# Tuning a nanobody against a hydrolase

The target is a hydrolase, possibly a single domain of it: MLRVEDSVVVLIDVQGKLAELMHEKEQLYQQLKILLRGARVLEVPILWLEQYPQGLGPTVPEISALLEGLEPIDKTSFSACGAEQFQQALRDVDRSTVVVAGIEGHVCVYQTVQDLLVAGFSVEVVGDAVSSRTAANRRAGLERMERLGAGMVTVEMVLFEWLREAGTAAFKEISKLVR

The starting binder is a 126-residue nanobody (VHH): QVQLVESGGGLVQAGGSLRLSCAVSGRTDDIRALGWFRQAPGKEREFVATITWKYANPLYADSVKGRFTISRDTAKNMVFLQMNSLKIEDTALYYCAVNTRYFVSAGGRSSYYAYWGQGTQVTVSS

This is the structural model for those sequences.
């Protein structure tokens, strides 16, 4: 069961024209926004990654608008774990469970999840907030991460596990986000 | 080693404005964000606003959104809080704090802030 106090969200590379080419892009953006808003309501920390933003451009405005008070961590490695700044951020946040979302499921997301599992984290991949340019590559990435030992969840599964009960102010806020 | 000195507090009528300043000195290379927190008598310290150092990306508590504006001047190593439309419930001791981590939690967990000033008193009268 996911716990707010043990969790960190890692948002991977939702940038520029590449993000606009994702399989089921509209649904991806919707689910990312719900996840990020929910994490902010529940005060779950967010680590924000950008791949080579000088070339790929910044995180799309629709998503970065939800990241007030944060700055992206730049990387040139496909795995976020190849960036020293990300390794330091993981140590600083000191959380045992990583909730992963972003693009592409078969490249940066997949390689990051593999490295996190090797490093001993519990990893939950938010499947409806992960995509690739093709459905086939998305599916292959998700299936491989599951075989490696990552949990496979949806945005609503994450939010309701963090909430655990109805009747709170947080529950009211989260219920609005998910309809 | 980072030192923080707040100034600009005082007595102001409800509906009025104040501008708080925080001067930062010492080792400033590790600064990622600066924030303002406040503590009213008998209450827990609460988050007010934060701003990231490099890109000036702000975050506000819901209670001050639209009324307060945080800004920073990296050349002078200063952060500011412009407080408009002040209310009696804004009365508190206001602290400047420095975050040296790569992330800032929404709602501003005070445990993420490594260095703190002594505070400046803001008193809002009717």
């Amino acid at each position: 069961m996911l716990r707010v106090e043990d969790s960190v969200v890692v948002l991977i590379d939702v940038q520029g024209k590449l993000a606009e080419l994702m399989h089921e892009k509209e649904q991806l953006y919707q689910q990312l926004k719900i996840l990020l808003r929910g994490a902010r309501v529940l005060e779950v920390p967010i680590l924000w990654l950008e791949q080579y933003p000088q070339g790929l451009g910044p995180t799309v405005p629709e998503i970065s608008a939800l990241l007030e008070g944060l700055e992206p961590i730049d990387k040139t490695s496909f795995s976020a774990c190849g960036a020293e700044q990300f390794q330091q951020a993981l140590r600083d946040v000191d959380r045992s469970t990583v909730v992963v979302a972003g693009i592409e499921g078969h490249v940066c997301v997949y390689q990051t999840v593999q490295d996190l599992l090797v490093a001993g984290f519990s990893v939950e991949v938010v499947g409806d907030a992960v995509s690739s340019r093709t459905a086939a590559n998305r599916r292959a990435g998700l299936e491989r991460m599951e075989r490696l030992g990552a949990g496979m969840v949806t945005v609503e599964m994450v939010l309701f596990e963090w909430l655990r009960e109805a009747g709170t102010a947080a529950f009211k806020e989260i219920s609005k986000l998910v309809r | 080693q980072v030192q923080l000195v707040e100034s600009g507090g005082g007595l102001v009528q409800a509906g009025g404005s104040l501008r708080l300043s925080c001067a930062v000195s010492g080792r400033t290379d590790d600064i990622r964000a600066l924030g303002w927190f406040r503590q009213a008598p008998g209450k827990e310290r609460e988050f007010v606003a934060t701003i990231t150092w490099k890109y000036a990306n702000p975050l506000y508590a819901d209670s001050v959104k639209g009324r307060f504006t945080i800004s920073r001047d990296t050349a002078k190593n200063m952060v500011f809080l412009q407080m408009n439309s002040l209310k009696i419930e804004d009365t508190a001791l206001y602290y400047c704090a420095v975050n040296t981590r790569y992330f800032v939690s929404a709602g501003g967990r005070s445990s993420y802030y490594a260095y703190w000033g002594q505070g400046t008193q803001v008193t809002v009268s009717s």

Numbering is sequential along each chain, not an antibody scheme. The site centers on target loop L67–P72 and the strand residues I73 and D74. Around these lie the target's E43–E50 stretch, helical R40, Q85, D92 and V93, and loop residue R95. At the start, the nanobody's CDR2 lies along the central loop, while CDR3 reaches target R40, L47, I73 and Q85.

All structures and binding changes here are computed, and none is confirmed by measurement. Each candidate is built from and compared with the parent sequence, the best design so far.

## 1. A106G

A106G is predicted to weaken binding relative to the parent sequence. In CDR3, the methyl group of A106 rests against target R40. Glycine removes it and loosens the backbone, either of which might matter, but the candidate cannot be placed reliably on the target. Alanine stays.

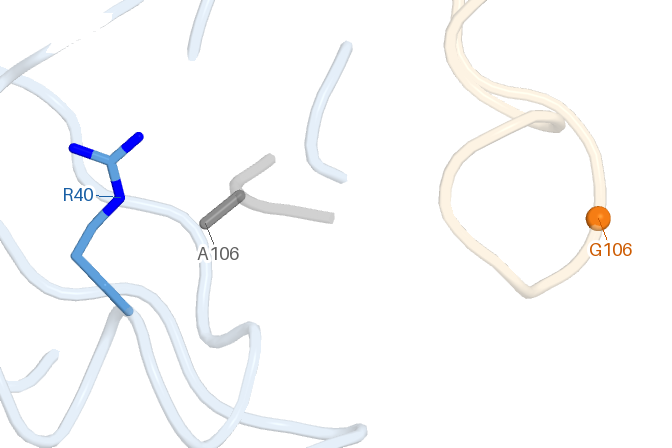
A106G overlaid on the earlier pose beside target R40, with the old side chain gray, the new residue orange and the target blue. Each close-up shows one of several predicted models, with close polar atoms joined by dashes; the text goes by what most predictions agree on, which may be fewer bonds.

## 2. F103Q+G107L

For F103Q+G107L, the computed outcome is negative for binding. In CDR3, F103 lies against target L47, and G107 grazes target E43. Glutamine may give up a hydrophobic contact and leucine may crowd the loop, but the new binding geometry is uncertain. Neither mutation is kept.

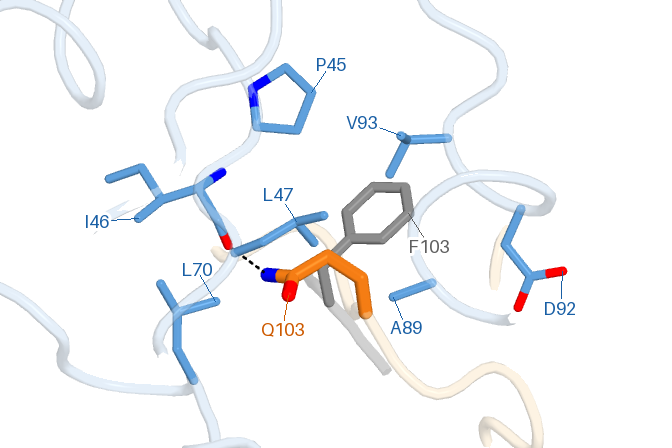
F103Q with target P45, I46, L47, L70, A89, D92 and V93.

## 3. Y55R

Modelling estimates that Y55R boosts binding. Y55 in CDR2 sits against target E71 and P72, and its backbone hydrogen-bonds to that glutamate. Arginine preserves these contacts and adds salt bridges to target E50 and D74. Its long stem apparently stands in for the ring while its positive tip reaches the acidic pair. This candidate becomes the parent sequence.

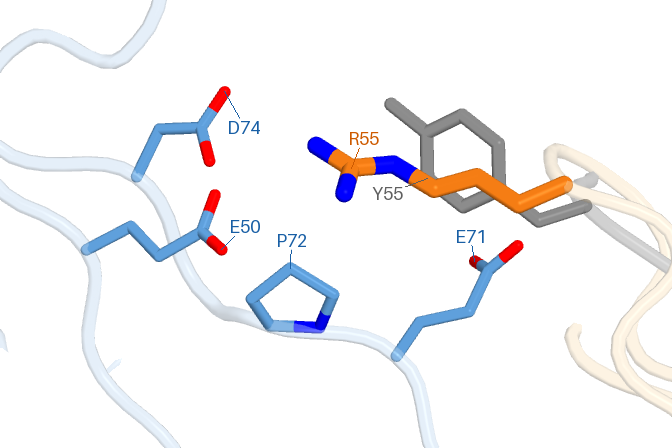
Y55R with target E50, E71, P72 and D74.

## 4. R55L+L59Q

With R55L+L59Q, predicted binding deteriorates sharply. Leucine cannot form R55's salt bridges to target E50 and D74, and glutamine replaces the CDR2 leucine that leans on target E68. The lost charge is a plausible cause, though no dependable pose emerges and the two effects cannot be separated. The parent sequence stands.

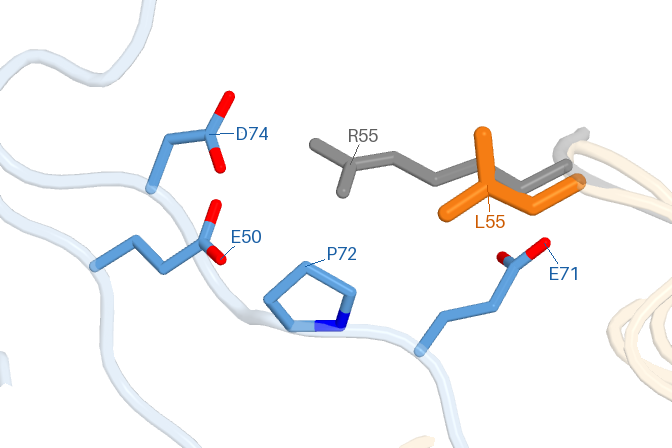
R55L with target E50, E71, P72 and D74.

## 5. L59N+S105L

The computed effect of L59N+S105L on binding is unfavorable. N59 meets target E68 as leucine does. In CDR3, position 105 trades faint contact with target E43 and P45 for equally faint contact with target R40. These small shifts do not explain the decline, and both mutations are dropped.

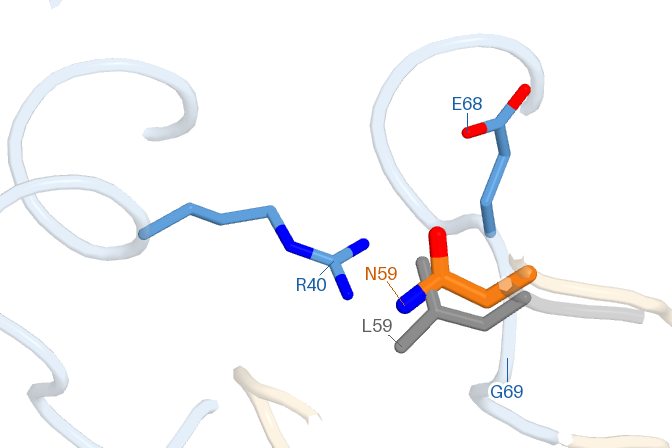
L59N with target R40, E68 and G69.

## 6. N99A+S105Y+A106G

N99A+S105Y+A106G is estimated to strengthen binding. Where serine only skims the surface, Y105 lies against target E43, V44 and P45 and hydrogen-bonds to target R95. A106 has no steady contact in this parent, and G106 just brushes target E68–L70. Binder position 99 makes no lasting contact either way. Nearby, binder Y102 gains contact with target L47 and E71, including a hydrogen bond to the latter's backbone, but stops resting on target Q85.

Tyrosine's broad ring and hydroxyl offer the likeliest explanation, although S105Y is not tested alone. All three mutations carry forward, including the glycine that is unfavorable by itself in candidate 1.

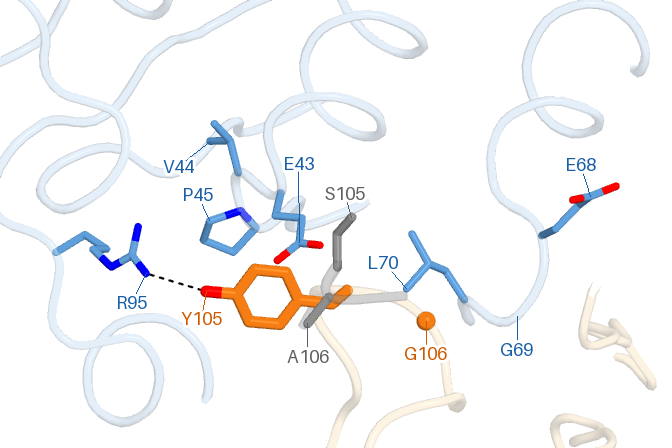
S105Y+A106G with target E43, V44, P45, E68, G69, L70 and R95.

## 7. L34M+F103L

With L34M+F103L, predicted binding improves greatly. Position 34 in CDR1 has no steady target contact before or after. F103 by now only grazes target I46, G69 and L70, and leucine grazes the last two. Meanwhile, binder V104 takes over contact with target L47 from binder Y102, which also loses its hydrogen bond to the target E71 backbone.

A smaller residue at 103 may let CDR3 settle differently, but the contacts do not account for so large a gain. Both mutations enter the parent sequence.

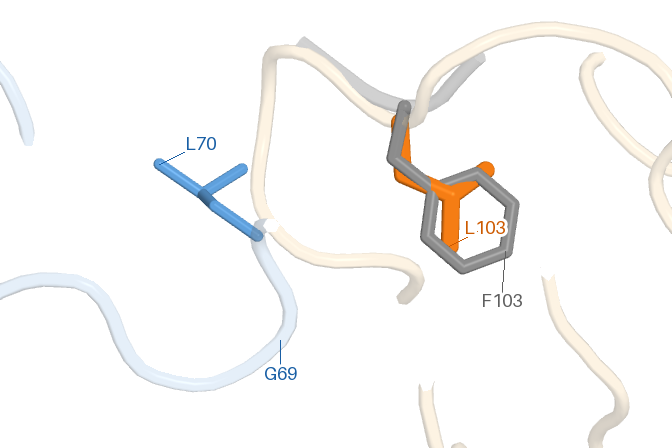
F103L with target G69 and L70.

## 8. T50W+G106A

T50W+G106A computes as a setback for binding. In CDR2, T50 has no stable contact, and the much larger tryptophan only brushes target G69. A106 presses on target R40 but lacks glycine's light contacts with target E68–L70. Added bulk at either position may disturb the fit. Neither mutation is retained.

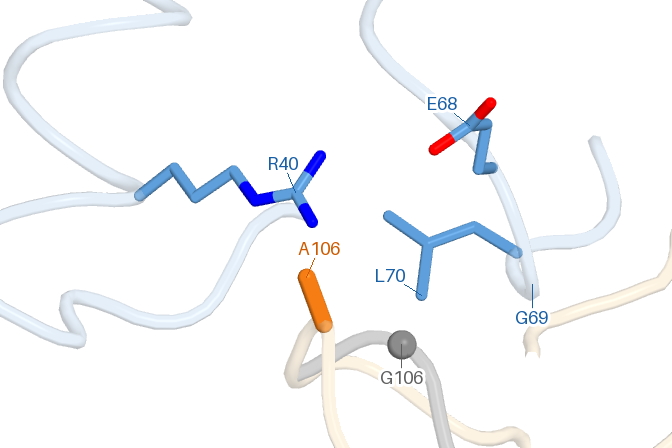
G106A with target R40, E68, G69 and L70.

## 9. Y102W

The model estimates that Y102W leaves binding about the same. Y102 in CDR3 rests on target I73 and Q85. Tryptophan keeps both, adds target E71 and A89, and hydrogen-bonds to the target E71 backbone. Extra contacts need not bring a net gain, perhaps because fitting a larger ring has its own cost. Tyrosine stays.

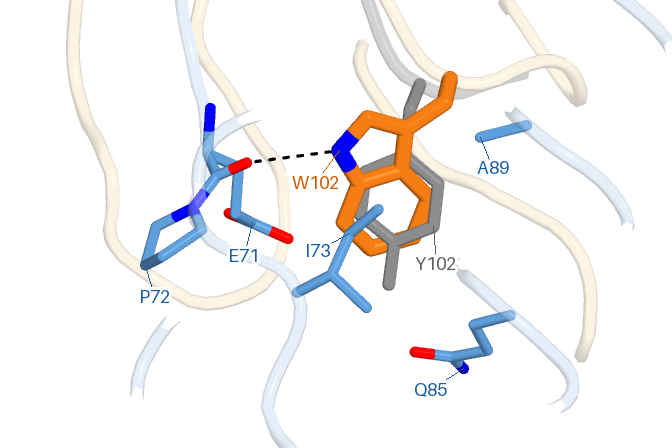
Y102W with target E71, P72, I73, Q85 and A89.

## 10. T100E+Y112E

With T100E+Y112E, predicted binding improves over the parent sequence. Neither CDR3 position steadily touches the target before or after, though binder V104 gains a hydrophobic contact with target V93. An indirect effect on loop shape or charge is possible, but the contacts leave the cause open. Both glutamates carry forward.

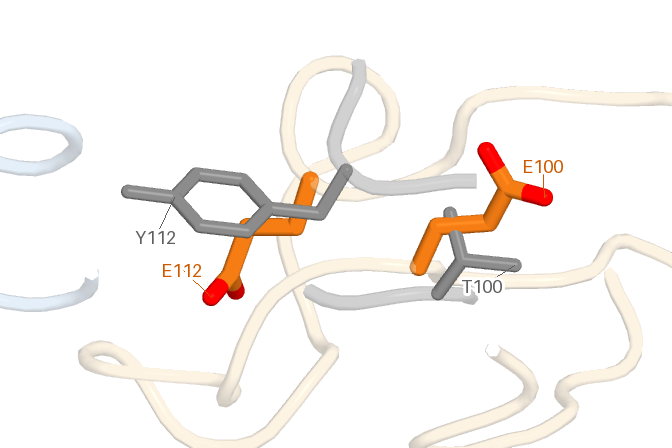
T100E+Y112E, with no target residue near enough to draw.

## 11. R55Y+L103I

For R55Y+L103I, the computed result is weaker binding. Tyrosine retains the contacts with target E71 and P72 but forfeits the salt bridges to target E50 and D74. I103 makes the same glancing contacts as leucine, while binder V104 loses target V93. In light of candidate 3, the missing charge probably contributes. The parent sequence is unchanged.

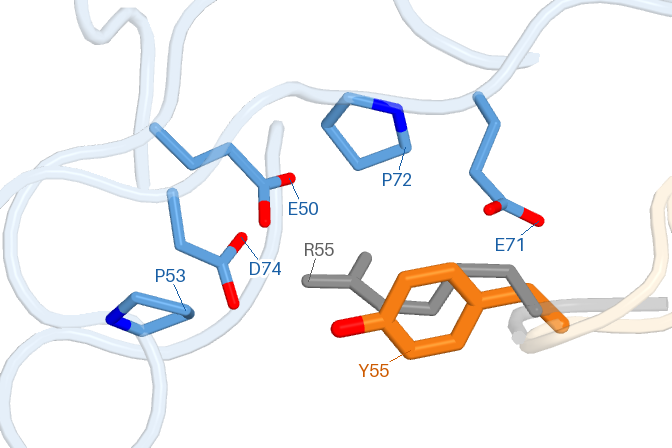
R55Y with target E50, P53, E71, P72 and D74.

## 12. T52A+R55Y

T52A+R55Y is estimated to diminish binding greatly. T52 in CDR2 fits against target G69, L70 and E71 and hydrogen-bonds to the glutamate. Alanine, lacking the hydroxyl, keeps only its packing with target E71. The R55 salt bridges vanish again, and binder Y102 and V104 lose packing with target Q85 and I46, respectively. The steeper fall than in candidate 11 suggests that T52 matters too. Both mutations are discarded.

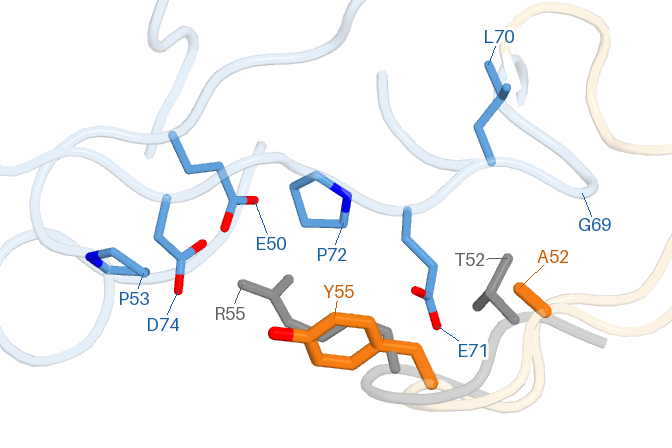
T52A+R55Y with target E50, P53, G69, L70, E71, P72 and D74.

## 13. R55E+R101L+Y105I

With R55E+R101L+Y105I, predicted binding falls far below that of the parent sequence. E55 would bring a negative charge toward target E50 and D74. L101 in CDR3 cannot keep arginine's salt bridge to target D92, and I105 lacks the hydroxyl to bond with target R95. These are inferences from the parent's contacts, since the candidate has no trustworthy placement. None of the mutations is kept.

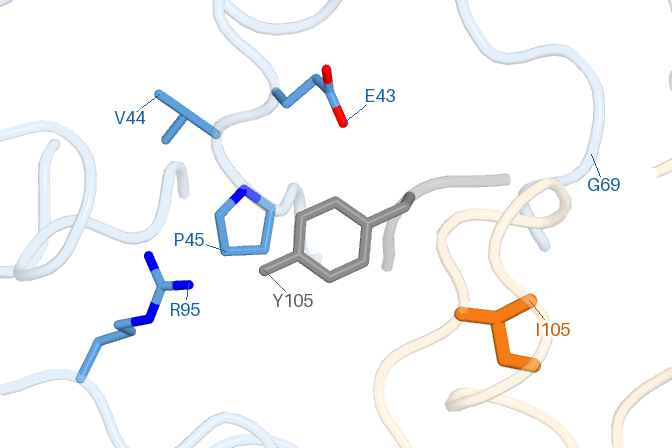
Y105I overlaid on the earlier pose, with target E43, V44, P45, G69 and R95.

## 14. Y105N+G106S+R109Y

The computed outcome for Y105N+G106S+R109Y is negative for binding. The short N105 makes only fleeting contacts, losing tyrosine's fit against target E43 and P45 and its hydrogen bonds to target R40 and R95. S106 settles against target R40. At CDR3 position 109, a salt bridge to target E43 becomes a hydrogen bond, and binder V104 again loses target V93. The losses seem to outweigh the new contact, and the parent sequence stands.

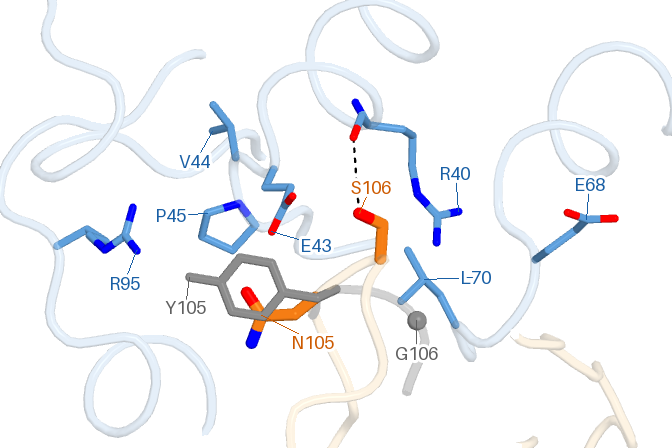
Y105N+G106S with target R40, E43, V44, P45, E68, L70 and R95.

## 15. L59T

Modelling estimates that L59T sharply reduces binding. Threonine still touches target E68 and adds a hydrogen bond to the target G69 backbone. However, binder N57 loses its contact with target E68 and its hydrogen bonds to the backbone of target L67 and L70. The short, beta-branched side chain may shift CDR2, gaining a bond at a neighbor's expense. Leucine stays.

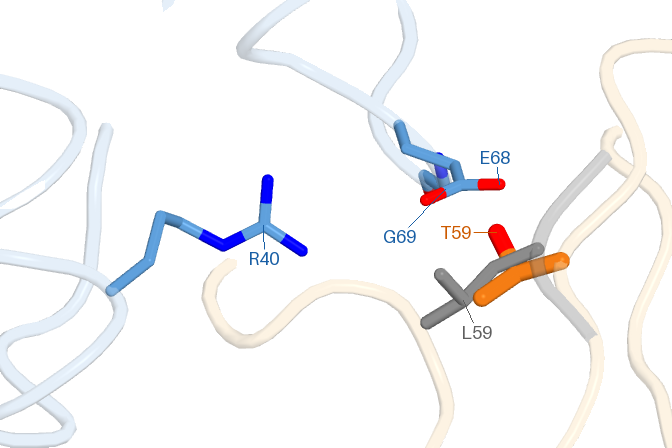
L59T with target R40, E68 and G69.

## What this target wants from a binder

The best design is candidate 10, predicted to bind far better than the start, with a confidently modelled interface. It carries L34M+Y55R+N99A+T100E+F103L+S105Y+A106G+Y112E.

Its sequence is: QVQLVESGGGLVQAGGSLRLSCAVSGRTDDIRAMGWFRQAPGKEREFVATITWKRANPLYADSVKGRFTISRDTAKNMVFLQMNSLKIEDTALYYCAVAERYLVYGGGRSSEYAYWGQGTQVTVSS

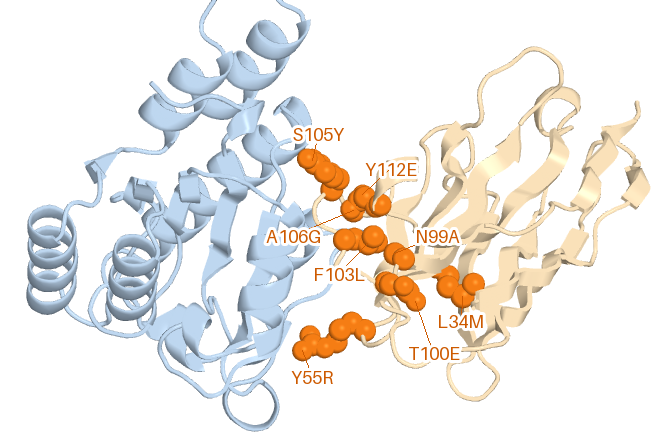
The final complex, with the target pale blue, the binder pale orange and side chains that differ from the start as orange spheres.

The predictions favor positive side chains facing the target's acidic residues. The clearest case is binder R55 with target E50 and D74, the only gain traced to a single mutation. Binder K54, R101 and R109 also pair with target D74, D92 and E43, respectively.

Along the target's central loop, they favor an intact CDR2: small, hydroxyl-bearing T52, polar N57 and the P58 backbone supply hydrogen bonds, with leucine beside them at 59.

In CDR3, they favor an aromatic ring at 102, where tyrosine and tryptophan fare alike, and a tyrosine at 105 that covers target E43 and P45 and reaches target R95. Hydrophobic V104 nestles among target P45, I46, L47 and V93 and pairs backbone to backbone with target I46. Binder M34, A99, E100, L103, G106 and E112 arrive in favorable combinations, but their individual benefit is unproven.

The predictions argue against removing or reversing the charge at binder position 55, placing polar residues at 59 and, on evidence from combined mutations, shrinking 52 or 105. They also caution against adding a contact at the cost of hydrogen bonds a neighbor already makes.